Biochemist: A serine flanked by lysine and leucine sits in a loop of our target, 8-oxo-dGTP diphosphatase from Actinomycetes.

The target reads: MSSPIRVVGAVFVDGNRFLACRKAAGKSLAGMWEFPGGKIEEGETPKQALAREIEEELSVIATVGDKVTTTVYEYDFATIELTTFLCTIESGDLTLSDHDAIRWVSPAEAQELDWAPADIPAVKLVSSRL

The 81-residue starting minibinder reads: ETNAEQFERIMEDGPTLRALYAFLRDLEEAYGALAVAIEEVANSDLGGRAYNAAAFAVEMAQSDTKELRRRTQRERARLLQ

Backbone model:
């Protein structure tokens, strides 16, 4: 019955590939892959939160586009409501801070990654569209 | 200077949030150090459920501290108009 924690995630598409980011040591689900993003703060729209998180985590300015999907997933440690959006990099060079790796993956390559459970529905949806 | 003494200085400087920003920065650094310690525990074969719970708690504390700092900065900007 606890309220979910509302988070947002970015789907960057380049041709038939999309960006996956690996959670660094010290993070929950370390070593698993996710769409980059973070928690929505009080007073932010989901798109505002995502633009802020992308700049903080990847050091780029991004345009936040259409919603991909919303998934609610119950982990042992929290219930997460993840809303993903298509994003485009406007400026800057990708620099990692909270993640220790990135990969641009095709749908087939995405199946090889150990995705965080909350991200899997969005991965499947994006993969079906490429 | 003790944490109590620092808090009283913040209360005396109502529109000035400099001491609060310094305190929040110290918290961010402390949570960063805790994240490193959690990483070292993960390398020592601690159970995955305990690791995830601890890491998530630190992540939430870091997020809450950053949010408070941003809210404080916005309020300071409003007061200085």
């Amino acid at each position: 019955m606890s309220s979910p924690i509302r988070v947002v995630g970015a789907v960057f598409v380049d041709g038939n590939r999309f960006l996956a980011c690996r959670k660094a040591a010290g993070k929950s689900l370390a070593g698993m892959w996710e769409f980059p993003g973070g928690k929505i703060e009080e007073g932010e729209t989901p798109k505002q939160a995502l633009a802020r998180e992308i700049e903080e985590e990847l050091s780029v300015i991004a345009t936040v586009g259409d919603k991909v999907t919303t998934t609610v997933y119950e982990y042992d440690f929290a219930t997460i409501e993840l809303t993903t959006f298509l994003c485009t990099i406007e400026s800057g060079d990708l620099t990692l801070s909270d993640h220790d790796a990135i990969r641009w993956v095709s749908p087939a390559e995405a199946q090889e990654l150990d995705w965080a459970p909350a991200d899997i529905p969005a991965v499947k949806l994006v993969s079906s569209r490429l | 200077e003790t944490n109590a003494e620092q808090f009283e200085r913040i209360m005396e400087d109502g529109p000035t949030l400099r001491a609060l920003y310094a305190f929040l920065r110290d918290l961010e650094e402390a949570y960063g150090a805790l994240a490193v310690a959690i990483e070292e525990v993960a390398n020592s074969d601690l159970g995955g459920r305990a690791y995830n719970a601890a890491a998530f708690a630190v992540e939430m504390a870091q997020s809450d501290t950053k949010e408070l700092r941003r809210r404080t900065q916005r309020e300071r900007a409003r007061l200085l108009q």

Structural biologist: That is the target's Ser28, facing the binder's second helix. All structures and substitution effects here are computed, not measured.

Biochemist: Does E59K increase binding, decrease it or leave it unchanged?

Structural biologist: Predicted binding decreases sharply. The binder's Glu59, in helix 2, hydrogen-bonds to the side chain and backbone of target Ser28, beside Lys27. Lysine yields no reliable placement, perhaps because it cannot accept those bonds and brings positive charge near Lys27.

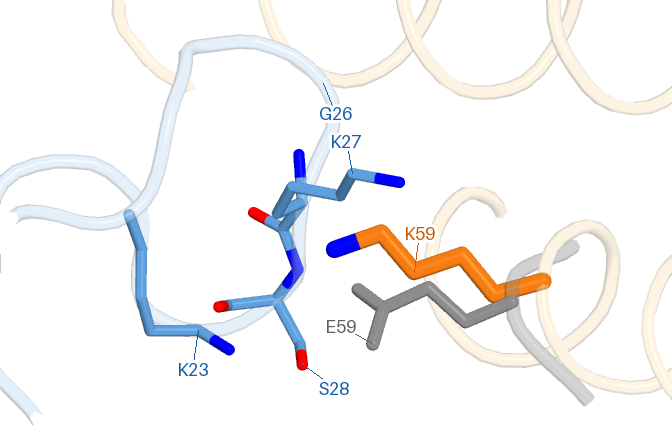
E59K overlaid on the earlier pose near target Lys27 and Ser28, with the old side chain gray, the new orange and target residues blue. Here and below, any dashes link polar atoms that lie close in one sampled model; the description keeps to bonds found in a majority of the models.

Biochemist: Is Y51H + A53H likely to hurt the interaction?

Structural biologist: No, it probably stays the same. In helix 2, Tyr51 hydrogen-bonds to the backbone of target Gly26 and Lys27 and touches Ala30; histidine keeps only the Lys27 bond and Gly26 contact. His53 adds a bond to the target's Asp76 backbone, which alanine cannot make. The parent sequence stays.

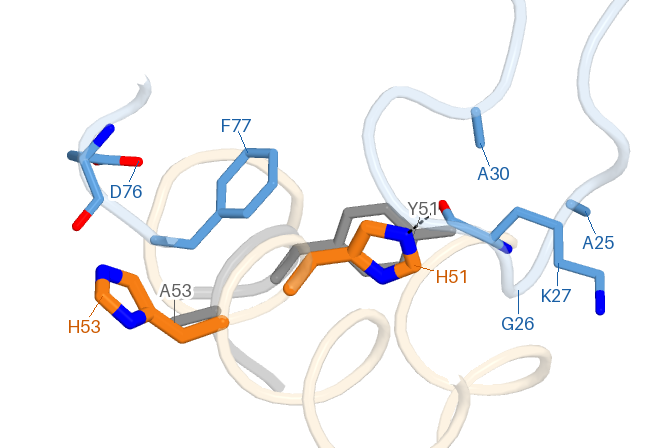
Y51H + A53H near target Gly26, Lys27, Asp76 and Phe77.

Biochemist: Does A55D + E67D leave binding better or worse?

Structural biologist: Far worse, with no trustworthy complex predicted. Binder Ala55 nestles against target Lys27 and Ser28, where aspartate may be cramped. Further along helix 2, shortening Glu67 could cost its bond to the target's Glu42 backbone. Either could be responsible.

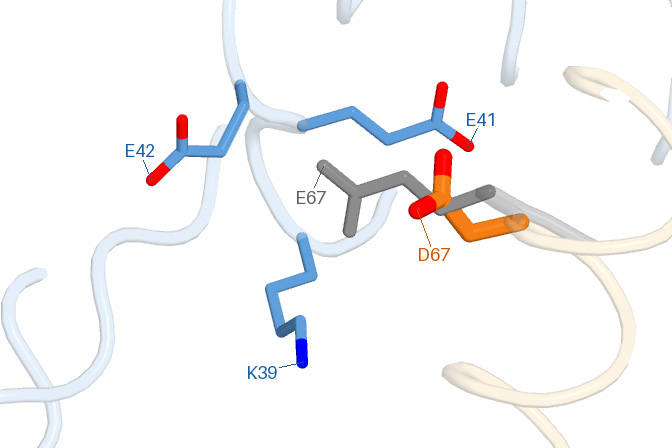
E67D near target Lys39, Glu41 and Glu42.

Biochemist: Does R49E + A53H reduce the binder's hold?

Structural biologist: No, the modelled hold becomes firmer, and this becomes the parent sequence. His53 bonds to the target's Asp76 backbone and rests against Phe77, while binder Ala42 gains contact with target Ala25. Surprisingly, Glu49 in helix 2 trades arginine's salt bridge with target Asp76 for a like-charge contact. Neither substitution can be credited alone.

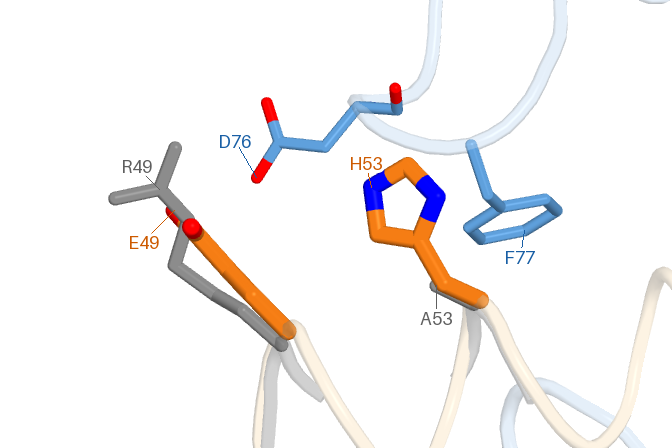
R49E + A53H beside target Asp76 and Phe77.

Biochemist: How would you classify the effect of A55G?

Structural biologist: As a large predicted decrease, with no dependable pose. Glycine removes the methyl group that meets target Lys27 and Ser28, and it favors helices less than alanine does. Either loss could matter.

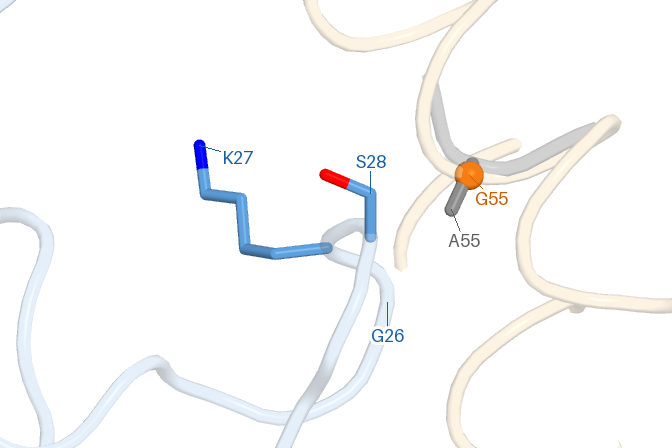
A55G beside target Gly26, Lys27 and Ser28.

Biochemist: Would Y51W harm the interaction?

Structural biologist: Yes, the prediction is weaker. Tryptophan keeps none of tyrosine's steady contacts with target Gly26, Lys27 and Ala30, and binder Glu49 loses touch with target Asp76. The larger ring may not fit along this loop.

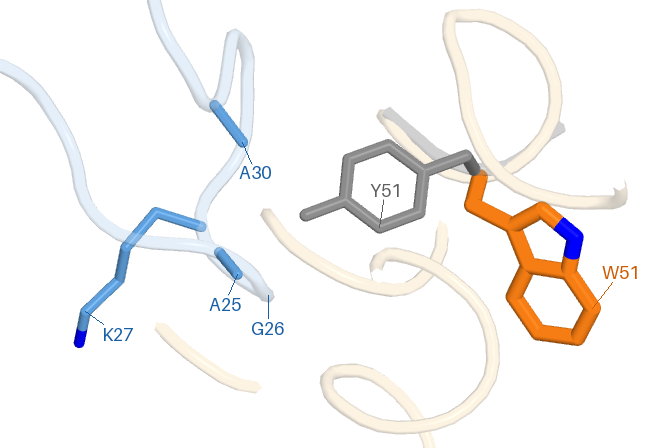
Y51W near target Gly26, Lys27 and Ala30.

Biochemist: Is A35T + E67N better or worse than the parent sequence?

Structural biologist: Worse, as modelled. Position 35, in helix 1, only grazes target Gly26 either way. Asn67 still meets target Glu41 and removes a like charge, but loses the Glu42 backbone bond. Binder Ser63 gains a bond to target Glu41, while binder Ala42 leaves target Ala25. No single cause stands out.

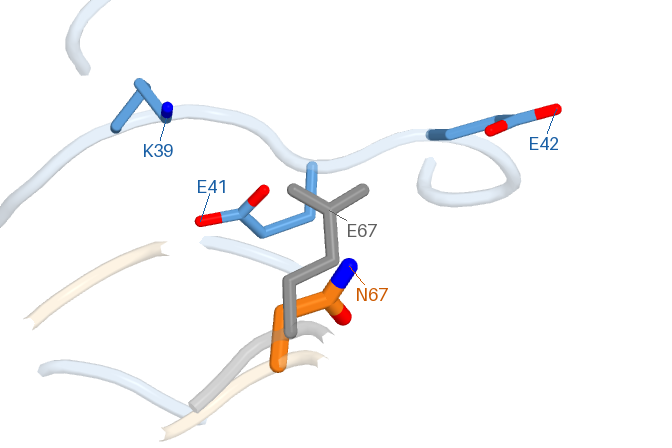
E67N near target Lys39, Glu41 and Glu42.

Biochemist: Does I38Q loosen the hold?

Structural biologist: No, the predicted hold is firmer, so I38Q joins the parent sequence. Both side chains lie against target Gly26 from helix 1, though polar glutamine may better suit an exposed backbone. Elsewhere, binder Lys66 gains a salt bridge with target Glu56, and binder Glu39 leaves target Ala25. The local contact alone does not explain the gain.

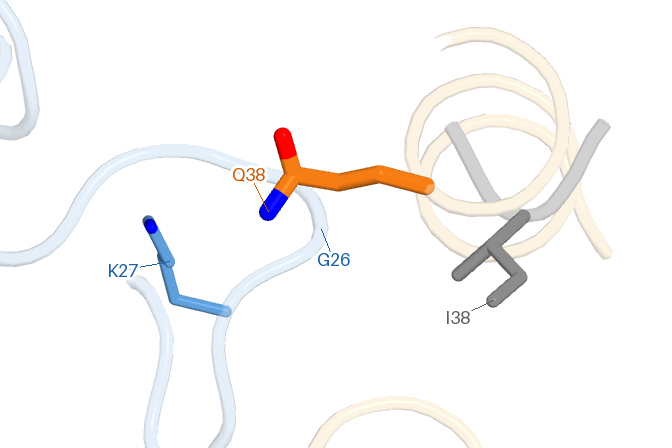
I38Q near target Gly26 and Lys27, with the old binder overlaid on the new pose.

Biochemist: Does binding rise, fall or stay level with N52I + D64F?

Structural biologist: It is predicted to fall. In helix 2, Ile52 retains contact with target Phe77 but loses asparagine's bond to the Leu29 backbone. Phe64 gives up aspartate's salt bridge with target Lys39, which binder Glu67 takes over. Binder His53 also loses its bond to target Asp76. Lost polar pairings plausibly contribute, though the two substitutions cannot be separated.

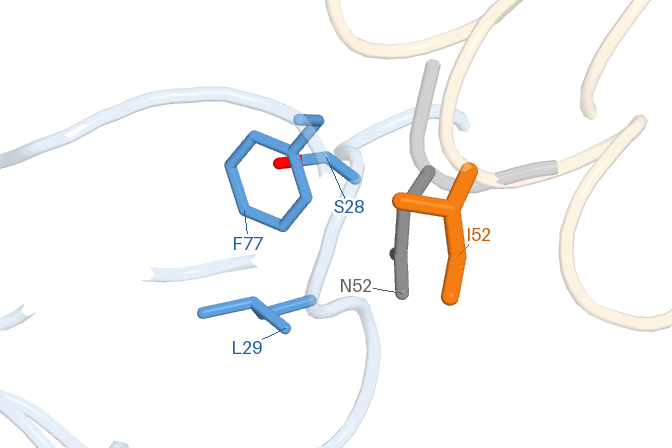
N52I near target Ser28, Leu29 and Phe77.

Biochemist: Is E39R + Y51H likely to do damage?

Structural biologist: No, predicted binding stays about the same. Binder position 39, in helix 1, makes no lasting contact with either charge. His51 only brushes the loop that tyrosine bonds to, while binder Asn52 settles against target Leu29. Neither substitution is kept.

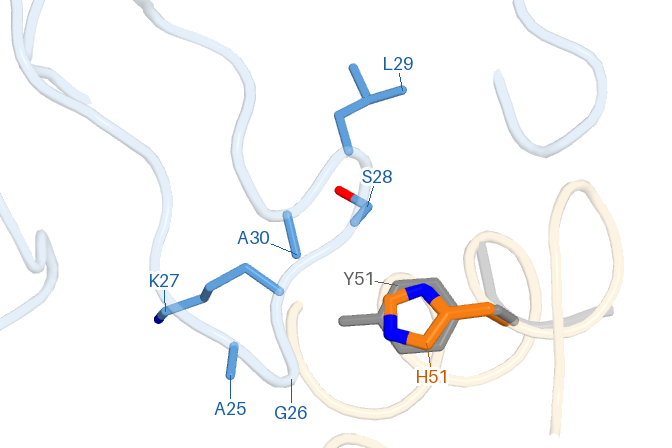
Y51H beside the target loop from Ala25 to Ala30.

Biochemist: Does R71K bind better or worse?

Structural biologist: Neither; the predictions are about equal. In helix 2, Arg71 scarcely reaches target Glu42, whereas lysine forms a salt bridge with it. Exposure to water may make that pairing worth little, and arginine stays.

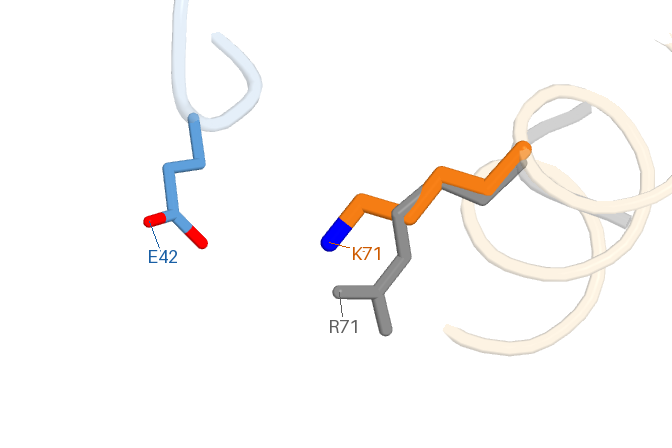
R71K beside target Glu42.

Biochemist: Does E59L weaken the grip?

Structural biologist: Yes, the predicted grip is greatly reduced, with no credible placement. Leucine cannot replace glutamate's hydrogen bonds to target Ser28. Since uncharged leucine fares as poorly as lysine, losing those bonds seems a better explanation than repulsion alone.

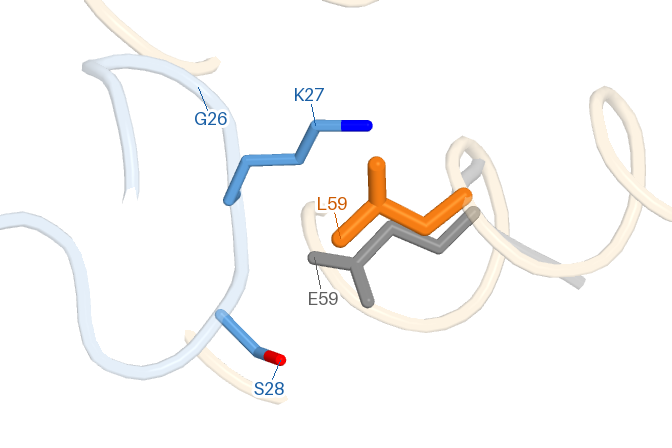
E59L overlaid on the earlier pose near target Gly26, Lys27 and Ser28.

Biochemist: How do you classify Q73K?

Structural biologist: Predicted binding is essentially unchanged. Neither side chain at this helix 2 position keeps contact with the target, so the added charge presumably finds no partner. It is not retained.

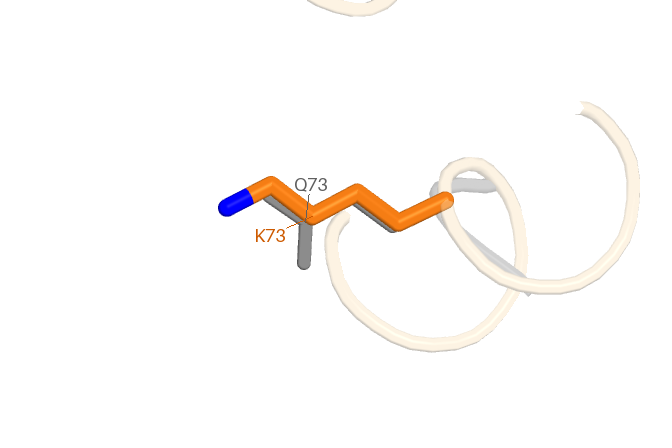
Q73K, with no target residue close enough to draw.

Biochemist: Should G48E + Y51H hurt?

Structural biologist: No, the interaction probably stays the same. Binder position 48 lies in a loop and engages the target with neither residue. Of tyrosine's contacts, His51 preserves the bond to the target's Lys27 backbone, and binder Asn52 again meets target Leu29. The parent sequence stands.

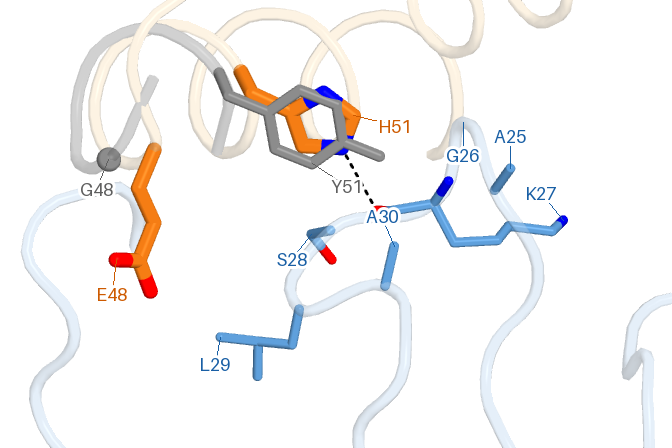
G48E + Y51H, with the target loop from Ala25 to Ala30.

Biochemist: Is T2S + R71K better or worse?

Structural biologist: Neither, in the predictions. Position 2, near the binder's amino terminus, stays clear of the target. Lys71 again pairs with target Glu42 without evident benefit, so neither is adopted.

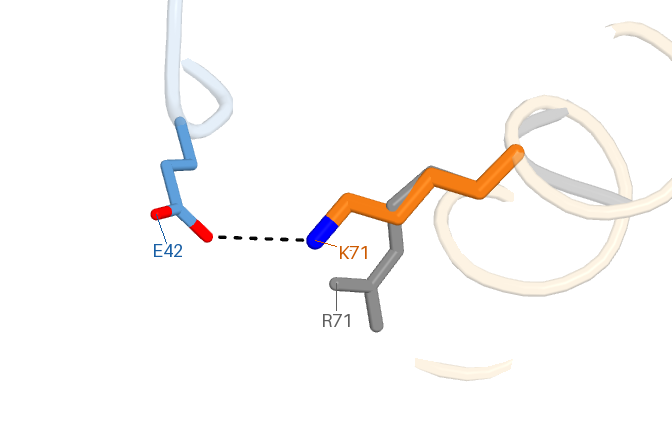
R71K near target Glu42.

Biochemist: Does Y51H alone reduce the hold?

Structural biologist: No, the computed hold is about the same, although histidine merely skims target Gly26, Lys27 and Ala30. Tyr51 stays, but its backbone bonds appear dispensable, which suggests that tryptophan's problem is bulk.

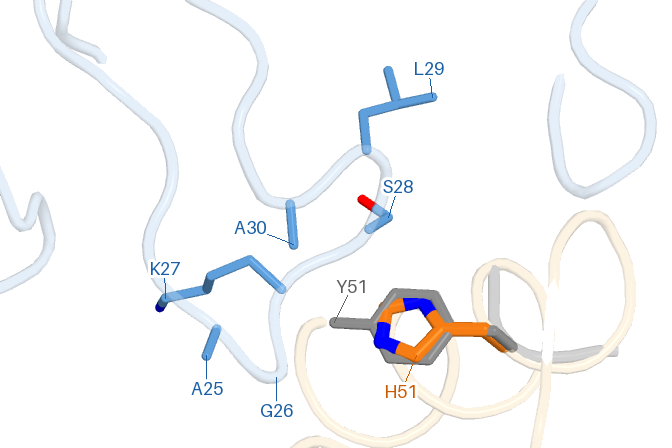
Y51H alongside target Gly26, Lys27 and Ala30.

Biochemist: Does E67H increase or decrease binding?

Structural biologist: It is predicted to remain about unchanged, and is not kept. Histidine still touches target Glu41 but sheds both the Glu42 backbone bond and the charge repulsion, which may offset each other. Losing that bond is therefore unlikely by itself to explain the Asp67 and Asn67 variants.

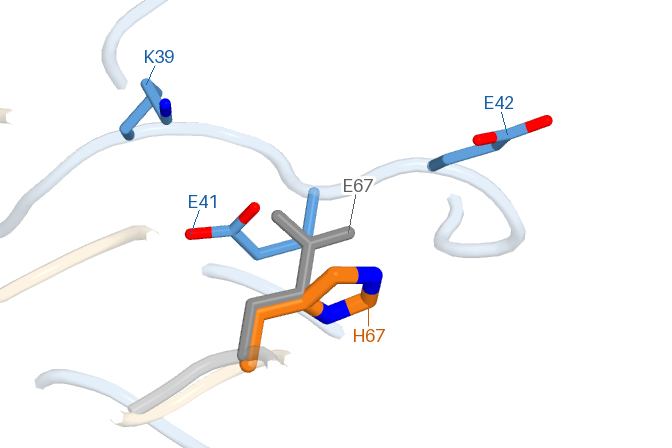
E67H near target Lys39, Glu41 and Glu42.

Biochemist: Which design comes out best overall?

Structural biologist: The one carrying I38Q + R49E + A53H, with a confidently modelled interface and far better predicted binding than the start.

Its sequence is: ETNAEQFERIMEDGPTLRALYAFLRDLEEAYGALAVAQEEVANSDLGGEAYNHAAFAVEMAQSDTKELRRRTQRERARLLQ

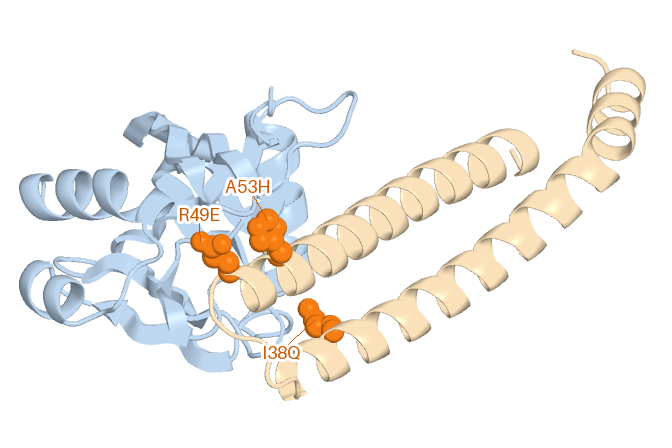
The final complex, with the target pale blue, the binder pale orange and side chains that differ from the start as orange spheres.

Biochemist: What does this target want from a binder?

Structural biologist: The predictions favor a close fit to the target loop around Ser28, with binder Glu59 supplying hydrogen bonds and Ala55 a small helical side chain. Nearby, they favor glutamine at 38, and tyrosine or histidine at 51. Binder Phe56 covers target Ile5, Phe77, Ala78 and Ile80, though no variant tests it. Glu49 and His53 are favored as a pair against the target's Asp76 and Phe77 loop.

The best model also keeps polar partners: binder Asn52 for the target's Leu29 backbone, Asp64 for target Lys39, and Lys66 and Arg70 for target Glu56. The predictions argue against lysine or leucine at binder position 59, glycine at 55 and tryptophan at 51, and against the combinations A55D + E67D, A35T + E67N and N52I + D64F.